User: The target is a TonB-dependent receptor plug domain-containing protein from Flavobacterium: MRTIIIAIISLLSFSMHSQNRYELQDQGKDKFYLSDFITQMADRKIIKTEPIIVIDGKPYRFQDLEKEKLPLYKNQIEKITLLDREKGIAIYGNFAEGGVVIVTTNKKENSGSHE
The starting nanobody is: QVQLQESGGGLVQAGGSLRLSCAASGRIDRYDFLGWYRQAPGKEREFVATISRTGNTMYADSVKGRFTISRDNAKNTVYLQMNSLKPEDTAVYYCAAIKLTPGDDDLGLYKLPIYWGQGTQVTVSS

Co-folded model of the target and the binder:
Amino acid sequence: MRTIIIAIISLLSFSMHSQNRYELQDQGKDKFYLSDFITQMADRKIIKTEPIIVIDGKPYRFQDLEKEKLPLYKNQIEKITLLDREKGIAIYGNFAEGGVVIVTTNKKENSGSHE
Amino acid sequence: QVQLQESGGGLVQAGGSLRLSCAASGRIDRYDFLGWYRQAPGKEREFVATISRTGNTMYADSVKGRFTISRDNAKNTVYLQMNSLKPEDTAVYYCAAIKLTPGDDDLGLYKLPIYWGQGTQVTVSS
């Protein structure tokens, strides 16, 4: 009984922590836009759950996002593209074992009024 | 298509420095990433450093703090300054230019044409 309870608590903690790393600066459901996309693509085995995020050429590793949300709002996203593991490794080596998610922004001013 | 030619390799003692250059036959500012890679005998080619079109860099853990990638768009040249060289840095070093090209699928999977240089040998003696 006690072992099962401890394992459940550990799994819940891990899940919450992972979602926060790929959250956008948005409020409400929009903050999950990218993390939901990553989960969907990982379920289809196109990437893994911990890809590098590249925003207009600037890379953010999963480890870099431990403390802070991505500096990105949903309305800034013009295009999302994927590189599988093999292609990601060709650019970033072993940092890209989970693949690469490339975000192209529209470079419009941030819509920070989404509250 | 860009053609890339590396130079500046050679034999150097441990603790020494080398500067690799990669001359491109065309404009390098048209590529999304430029990079340096290396292949030691009996090993797979490994990532060393990349620089994006906007100047953002990433380095392999084994070289960070010792190696510096840079670019000069006016000269169509990419550089790798290698300091504090170790015998473990012995390899053929390749320059690469990388362009992100849209794929054929609905998921936005990109094609990744990579244009490789011919390589230059770096040998670090102990």
């Amino acid at each position: 009984m006690r072992t099962i309870i401890i394992a459940i608590i550990s799994l819940l903690s891990f899940s919450m922590h992972s979602q926060n790393r790929y959250e956008l600066q948005d409020q409400g459901k929009d903050k999950f836009y990218l993390s939901d996309f990553i989960t969907q693509m990982a379920d289809r085995k196109i990437i893994k759950t911990e890809p590098i995020i590249v925003i207009d050429g600037k890379p953010y590793r999963f480890q870099d996002l431990e403390k802070e949300k991505l500096p990105l709002y949903k309305n800034q996203i013009e295009k999302i593209t994927l590189l599988d593991r093999e292609k990601g490794i060709a650019i970033y080596g072993n940092f890209a074992e989970g693949g690469v998610v490339i975000v192209t922004t529209n470079k419009k001013e941030n819509s920070g009024s989404h509250e | 298509q860009v053609q890339l030619q590396e130079s500046g390799g050679g034999l150097v003692q441990a603790g020494g420095s080398l500067r690799l250059s990669c001359a491109a036959s065309g404009r390098i500012d048209r590529y999304d990433f430029l990079g340096w890679y290396r292949q030691a005998p009996g090993k797979e080619r490994e990532f060393v450093a990349t620089i994006s079109r906007t100047g953002n860099t990433m380095y392999a853990d084994s070289v960070k703090g010792r190696f510096t990638i840079s670019r000069d768009n006016a000269k169509n040249t990419v550089y790798l300054q290698m300091n504090s060289l170790k015998p473990e840095d012995t390899a053929v070093y390749y320059c690469a230019a990388i362009k992100l090209t849209p794929g054929d699928d609905d998921l936005g999977l990109y094609k990744l044409p990579i244009y490789w240089g011919q390589g230059t040998q770096v040998t670090v003696s102990s």
How does it sit?

Model: These structures and binding effects are model predictions, so experiments might show otherwise. Numbering runs sequentially along each chain, without an antibody scheme.

Binder F33, F47, T50, M58 and I98 gather around a hydrophobic patch formed by target I91, Y92 and F95, while binder Y37 hydrogen-bonds to the backbone of target A90 and I91. CDR2 meets target D56 through P59, and CDR3 pairs with the target strand at L82.

User: What does Y110L in the binder do?

Model: Predicted affinity rises sharply, and this candidate becomes the reference for comparison. In CDR3, leucine gives up tyrosine's hydrogen bond to target K79 but keeps the packing against T81 and L83 and the backbone bond to L82. A smaller side chain may fit that strand more easily, though CDR2 contacts also change and the cause is unclear.

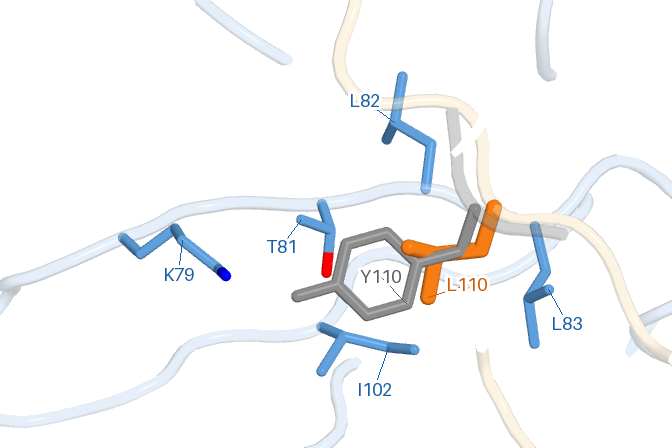
Y110L beside target K79, T81, L82 and L83, with the old side chain gray, the new one orange and target residues blue. Here and below, any dashes link polar atoms that lie close in one sampled model; some don't hold up in repeat predictions, and the text doesn't count them.

User: What about adding D105N and L112M?

Model: Predicted binding is improved, and both CDR3 substitutions join the reference. Binder position 105 has no lasting contact either way, and methionine lies against target K87 and I91 as leucine did. The contacts do not explain the gain or single out either substitution.

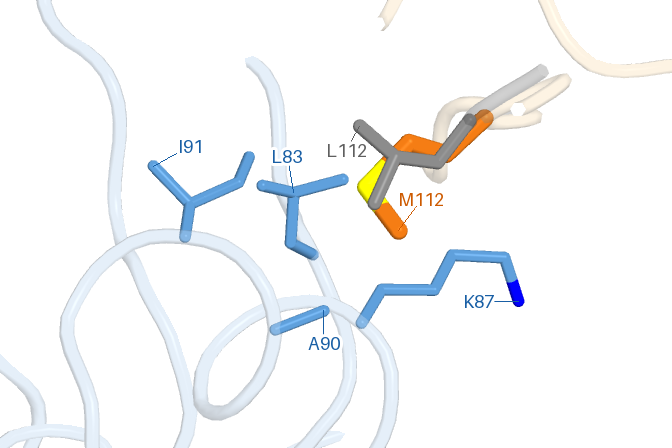
L112M near target L83, K87, A90 and I91.

User: And M58L, L110F and K111D?

Model: They bring a large predicted loss, so the reference stands. In CDR2, L58 still meets target P59, Y92 and F95. In CDR3, F110 keeps its packing but loses the backbone bond to target L82, and D111 drops a marginal contact with target K87. Weaker strand pairing may contribute.

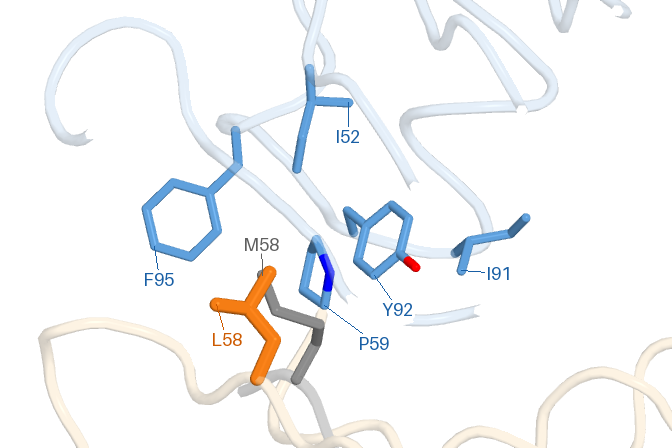
M58L among target I52, P59, Y92 and F95.

User: How do N56D, Y59F and L100H fare?

Model: Predicted affinity is far lower, and none is kept. In the reference, binder N56 bonds to the backbone of target G57, binder Y59 grazes target F95, and binder L100 rests on target L83. The candidate has no reliable placement, so a poor match between polar histidine and that hydrophobic spot is only one possibility.

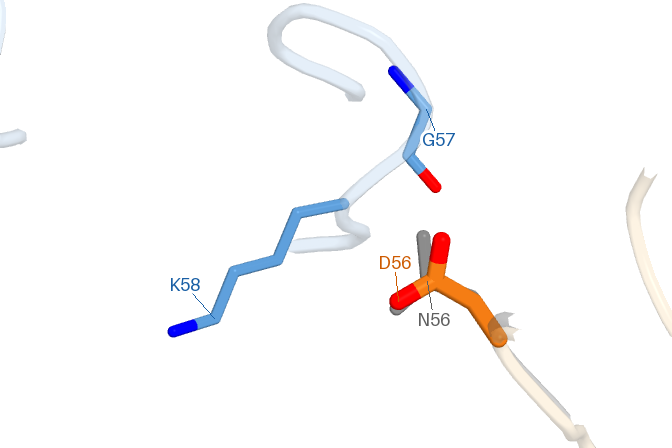
N56D laid onto the reference pose, near target G57 and K58.

User: What happens with F33W and N56W?

Model: Predicted binding is essentially unchanged, and the reference stays. In CDR1, W33 keeps target I91 and Y92, reaches I102 and adds a hydrogen bond to Y92. In CDR2, W56 trades the bond to target G57 for packing against G57 and K58. Binder F47 loses touch with target I91, among other changes, so gains and losses may cancel.

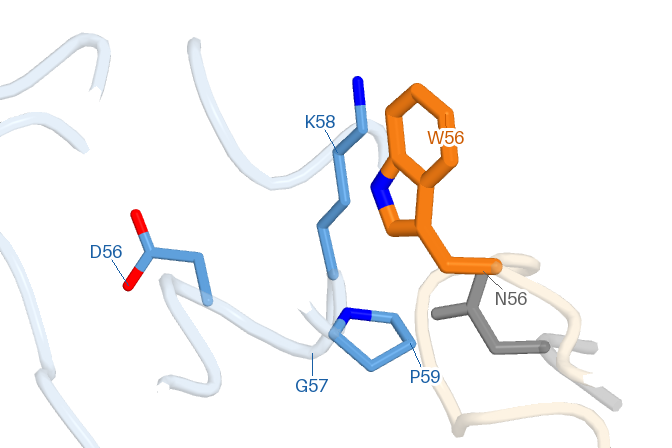
N56W beside target D56, G57, K58 and P59.

User: And N56T with K111E?

Model: Predicted affinity holds about level, and neither is carried forward. Binder T56 leans on target P59 instead of bonding to G57, suggesting that bond is dispensable. Binder position 111 only brushes target K87 with either charge.

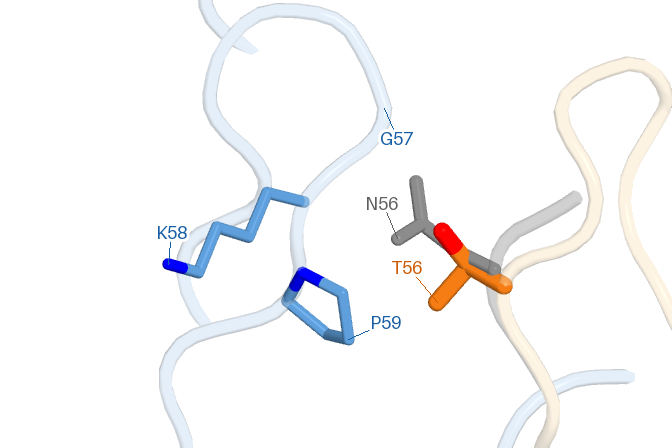
N56T near target G57, K58 and P59.

User: What about F33K with L110M?

Model: Predicted affinity falls steeply, leaving the reference in place. Binder F33 covered target I91 and Y92, while binder L110 lay along target T81 and L83. The new contacts are uncertain, but burying a charge against the hydrophobic patch would plausibly be costly. The methionine's share cannot be separated.

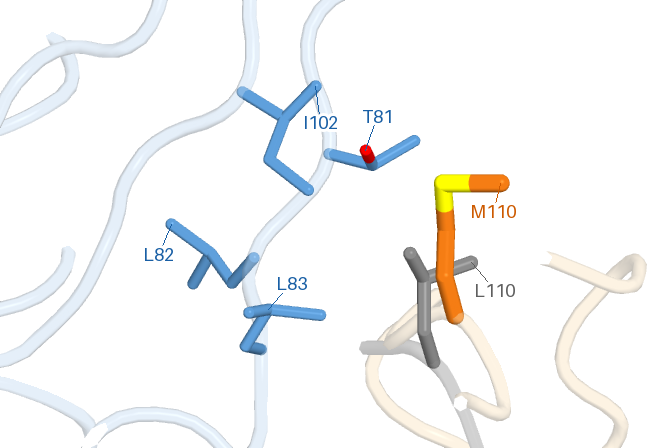
L110M beside target T81, L82, L83 and I102.

User: What do T50W and M58Y do?

Model: Predicted binding is greatly reduced, and both are dropped. Binder T50 touched target I91 and bonded to its backbone, while binder M58 met target P59, Y92 and F95. Two bulky rings may crowd this part of CDR2, though there is no dependable pose to check.

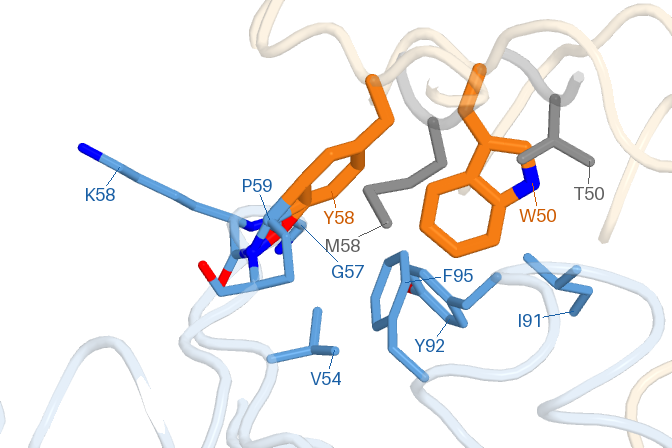
T50W and M58Y near target P59, I91, Y92 and F95.

User: How about N56G, L107F and L110R?

Model: This candidate gives a predicted gain and becomes the reference. Binder L107 touched target I46, whereas F107 settles against target F37, I80 and L82 and bonds backbone to backbone with L82. Binder G108 and R110 no longer make their bonds to that residue, and R110 has no persistent contact, so CDR3 holds the strand differently.

Binder G56 only skims the target, while binder S52 now bonds to the backbone of target G57. The ring's hydrophobic seat is a plausible source of the gain, but no candidate isolates it.

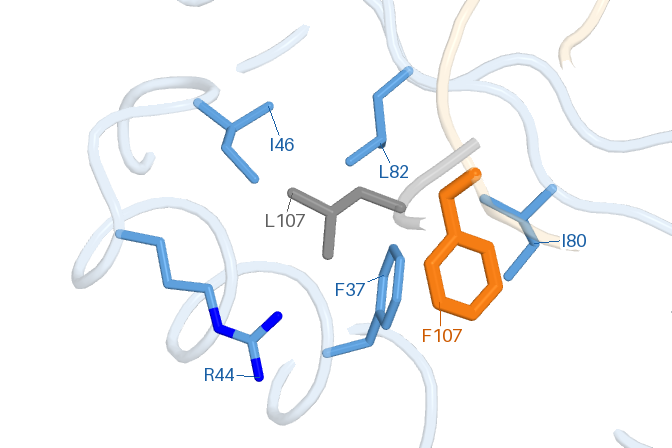
L107F among target F37, I46, I80 and L82.

User: What does L100D do alone?

Model: Predicted affinity is much lower, so leucine stays. In the current reference, this CDR3 residue lies against target I102. The candidate cannot be placed with confidence, but aspartate probably removes that packing and puts a charge beside a nonpolar surface.

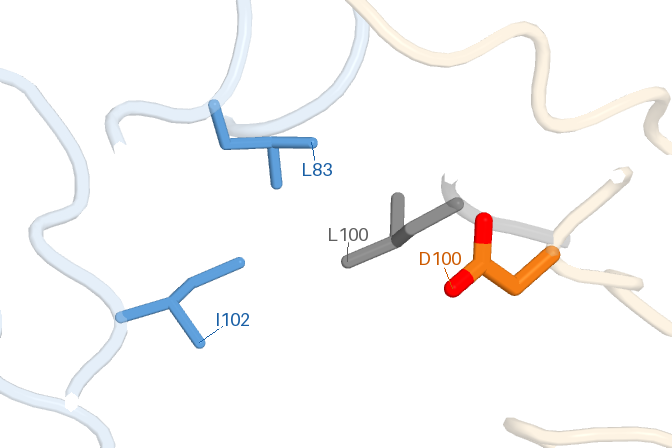
L100D near target L83 and I102.

User: And M58V?

Model: Predicted affinity falls, and methionine is retained. It spans target I52, P59, R61, Y92 and F95, whereas valine reaches only Y92. The pose shifts, separating binder F33 from target Y92 and binder F47 from target F95. A short, branched side chain seems unable to fill this space.

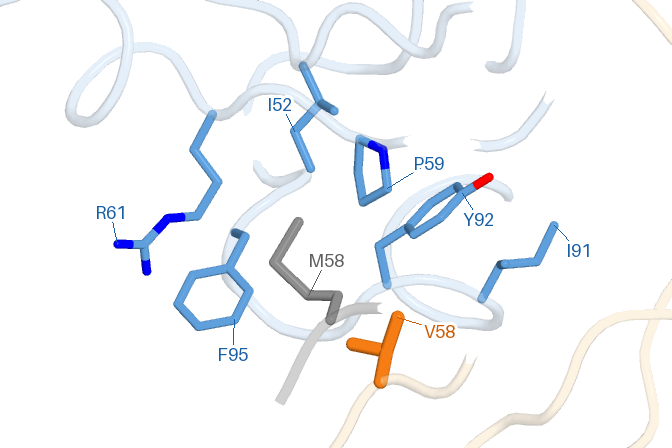
M58V among target I52, P59, R61, Y92 and F95.

User: What about M58Y, F107L and L109Y?

Model: The predicted loss is large, and the reference holds. Binder Y58 misses target I52 and R61. Binder L107 moves to target M41 and I46, giving up the seat around F37 and the backbone bond to L82. Binder Y109 loses leucine's contacts with target T81, L83 and K87. Any of these could contribute.

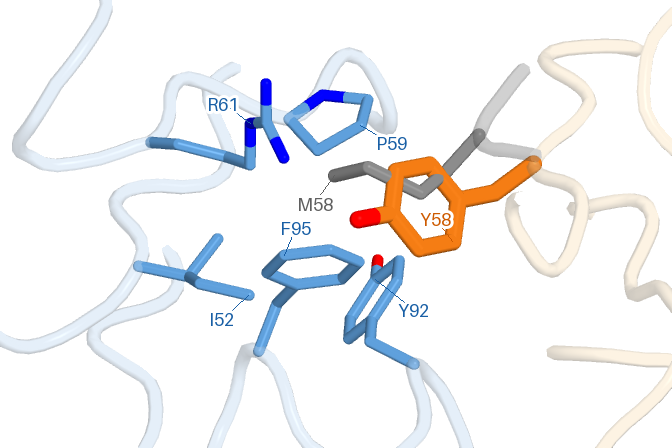
M58Y beside target I52, P59, R61, Y92 and F95.

User: How do F33Q, T50Y and L100I compare?

Model: Predicted binding is strongly reduced, so none is adopted. Binder F33 and T50 both pressed against target I91 and Y92, and binder L100 against target I102. Glutamine may cover the patch poorly and tyrosine may crowd it, but no trustworthy structure emerges to confirm either idea.

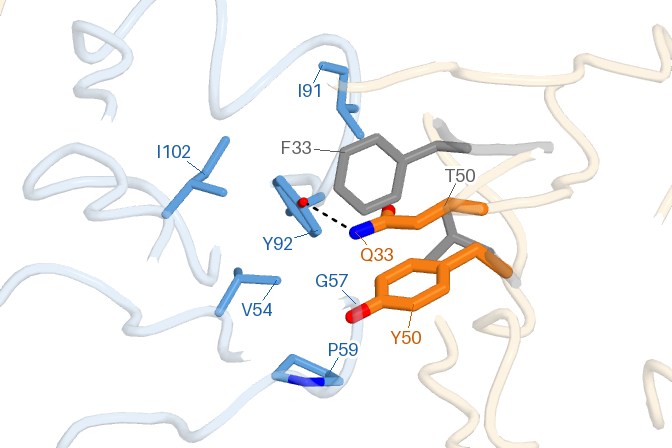
F33Q and T50Y near target I91, Y92 and I102.

User: And F33L with L109H?

Model: Predicted affinity falls a long way, and the reference is kept. Binder L33 retains target Y92 but loses I91, while binder H109 lets go of target T81, L83 and K87. Hydrogen bonds from binder Y37 to target A90 and binder T54 to target D56 also disappear. Thinner hydrophobic packing in both regions is a likely cause.

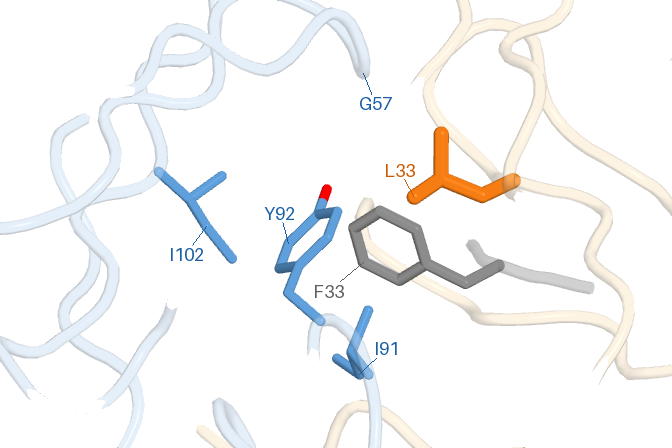
F33L beside target G57, I91, Y92 and I102.

User: What does T57I do?

Model: Predicted binding is about the same, and threonine stays. Either side chain at this CDR2 position scarcely reaches target P59, which probably explains the indifference.

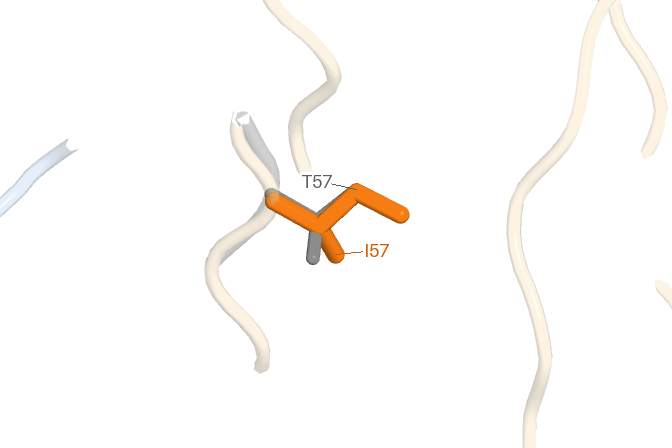
T57I, with no target residue close enough to draw.

User: Which candidate ranks highest, and what does this target want?

Model: The best carries N56G, D105N, L107F, Y110R and L112M, with predicted affinity far higher than the start and a confidently modelled interface. Its sequence is: QVQLQESGGGLVQAGGSLRLSCAASGRIDRYDFLGWYRQAPGKEREFVATISRTGGTMYADSVKGRFTISRDNAKNTVYLQMNSLKPEDTAVYYCAAIKLTPGDNDFGLRKMPIYWGQGTQVTVSS

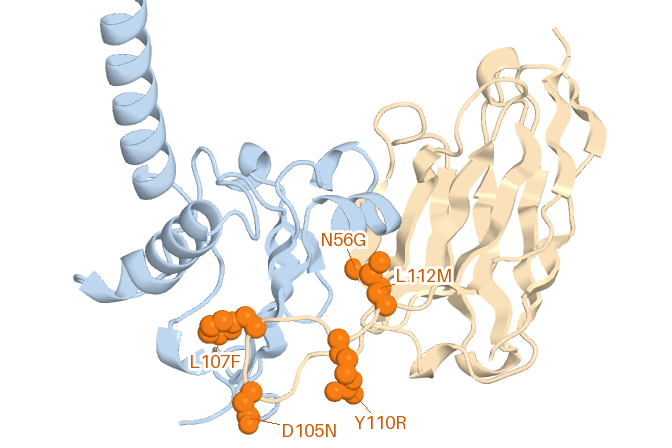
The whole final complex, with the target pale blue, the binder pale orange and side chains that differ from the start as orange spheres.

The predictions favor hydrophobic cover over target I91, Y92 and F95: aromatic rings at binder positions 33 and 47, a small residue at 50 and a long, flexible methionine at 58. Around these, binder Y37, S52 and T54 hydrogen-bond to the target backbone, and binder D61 forms a salt bridge with target R61.

In CDR3, they favor leucines at 100 and 109, methionine at 112, and phenylalanine at 107, seated against target F37, I80 and L82 with backbone pairing to that strand. Binder positions 56, 57 and 111 appear more tolerant.

Single substitutions argue against aspartate at binder position 100 and valine at 58. Combined ones suggest, less firmly, avoiding polar or smaller residues at 33 and bulky rings at 50, 58 and 109.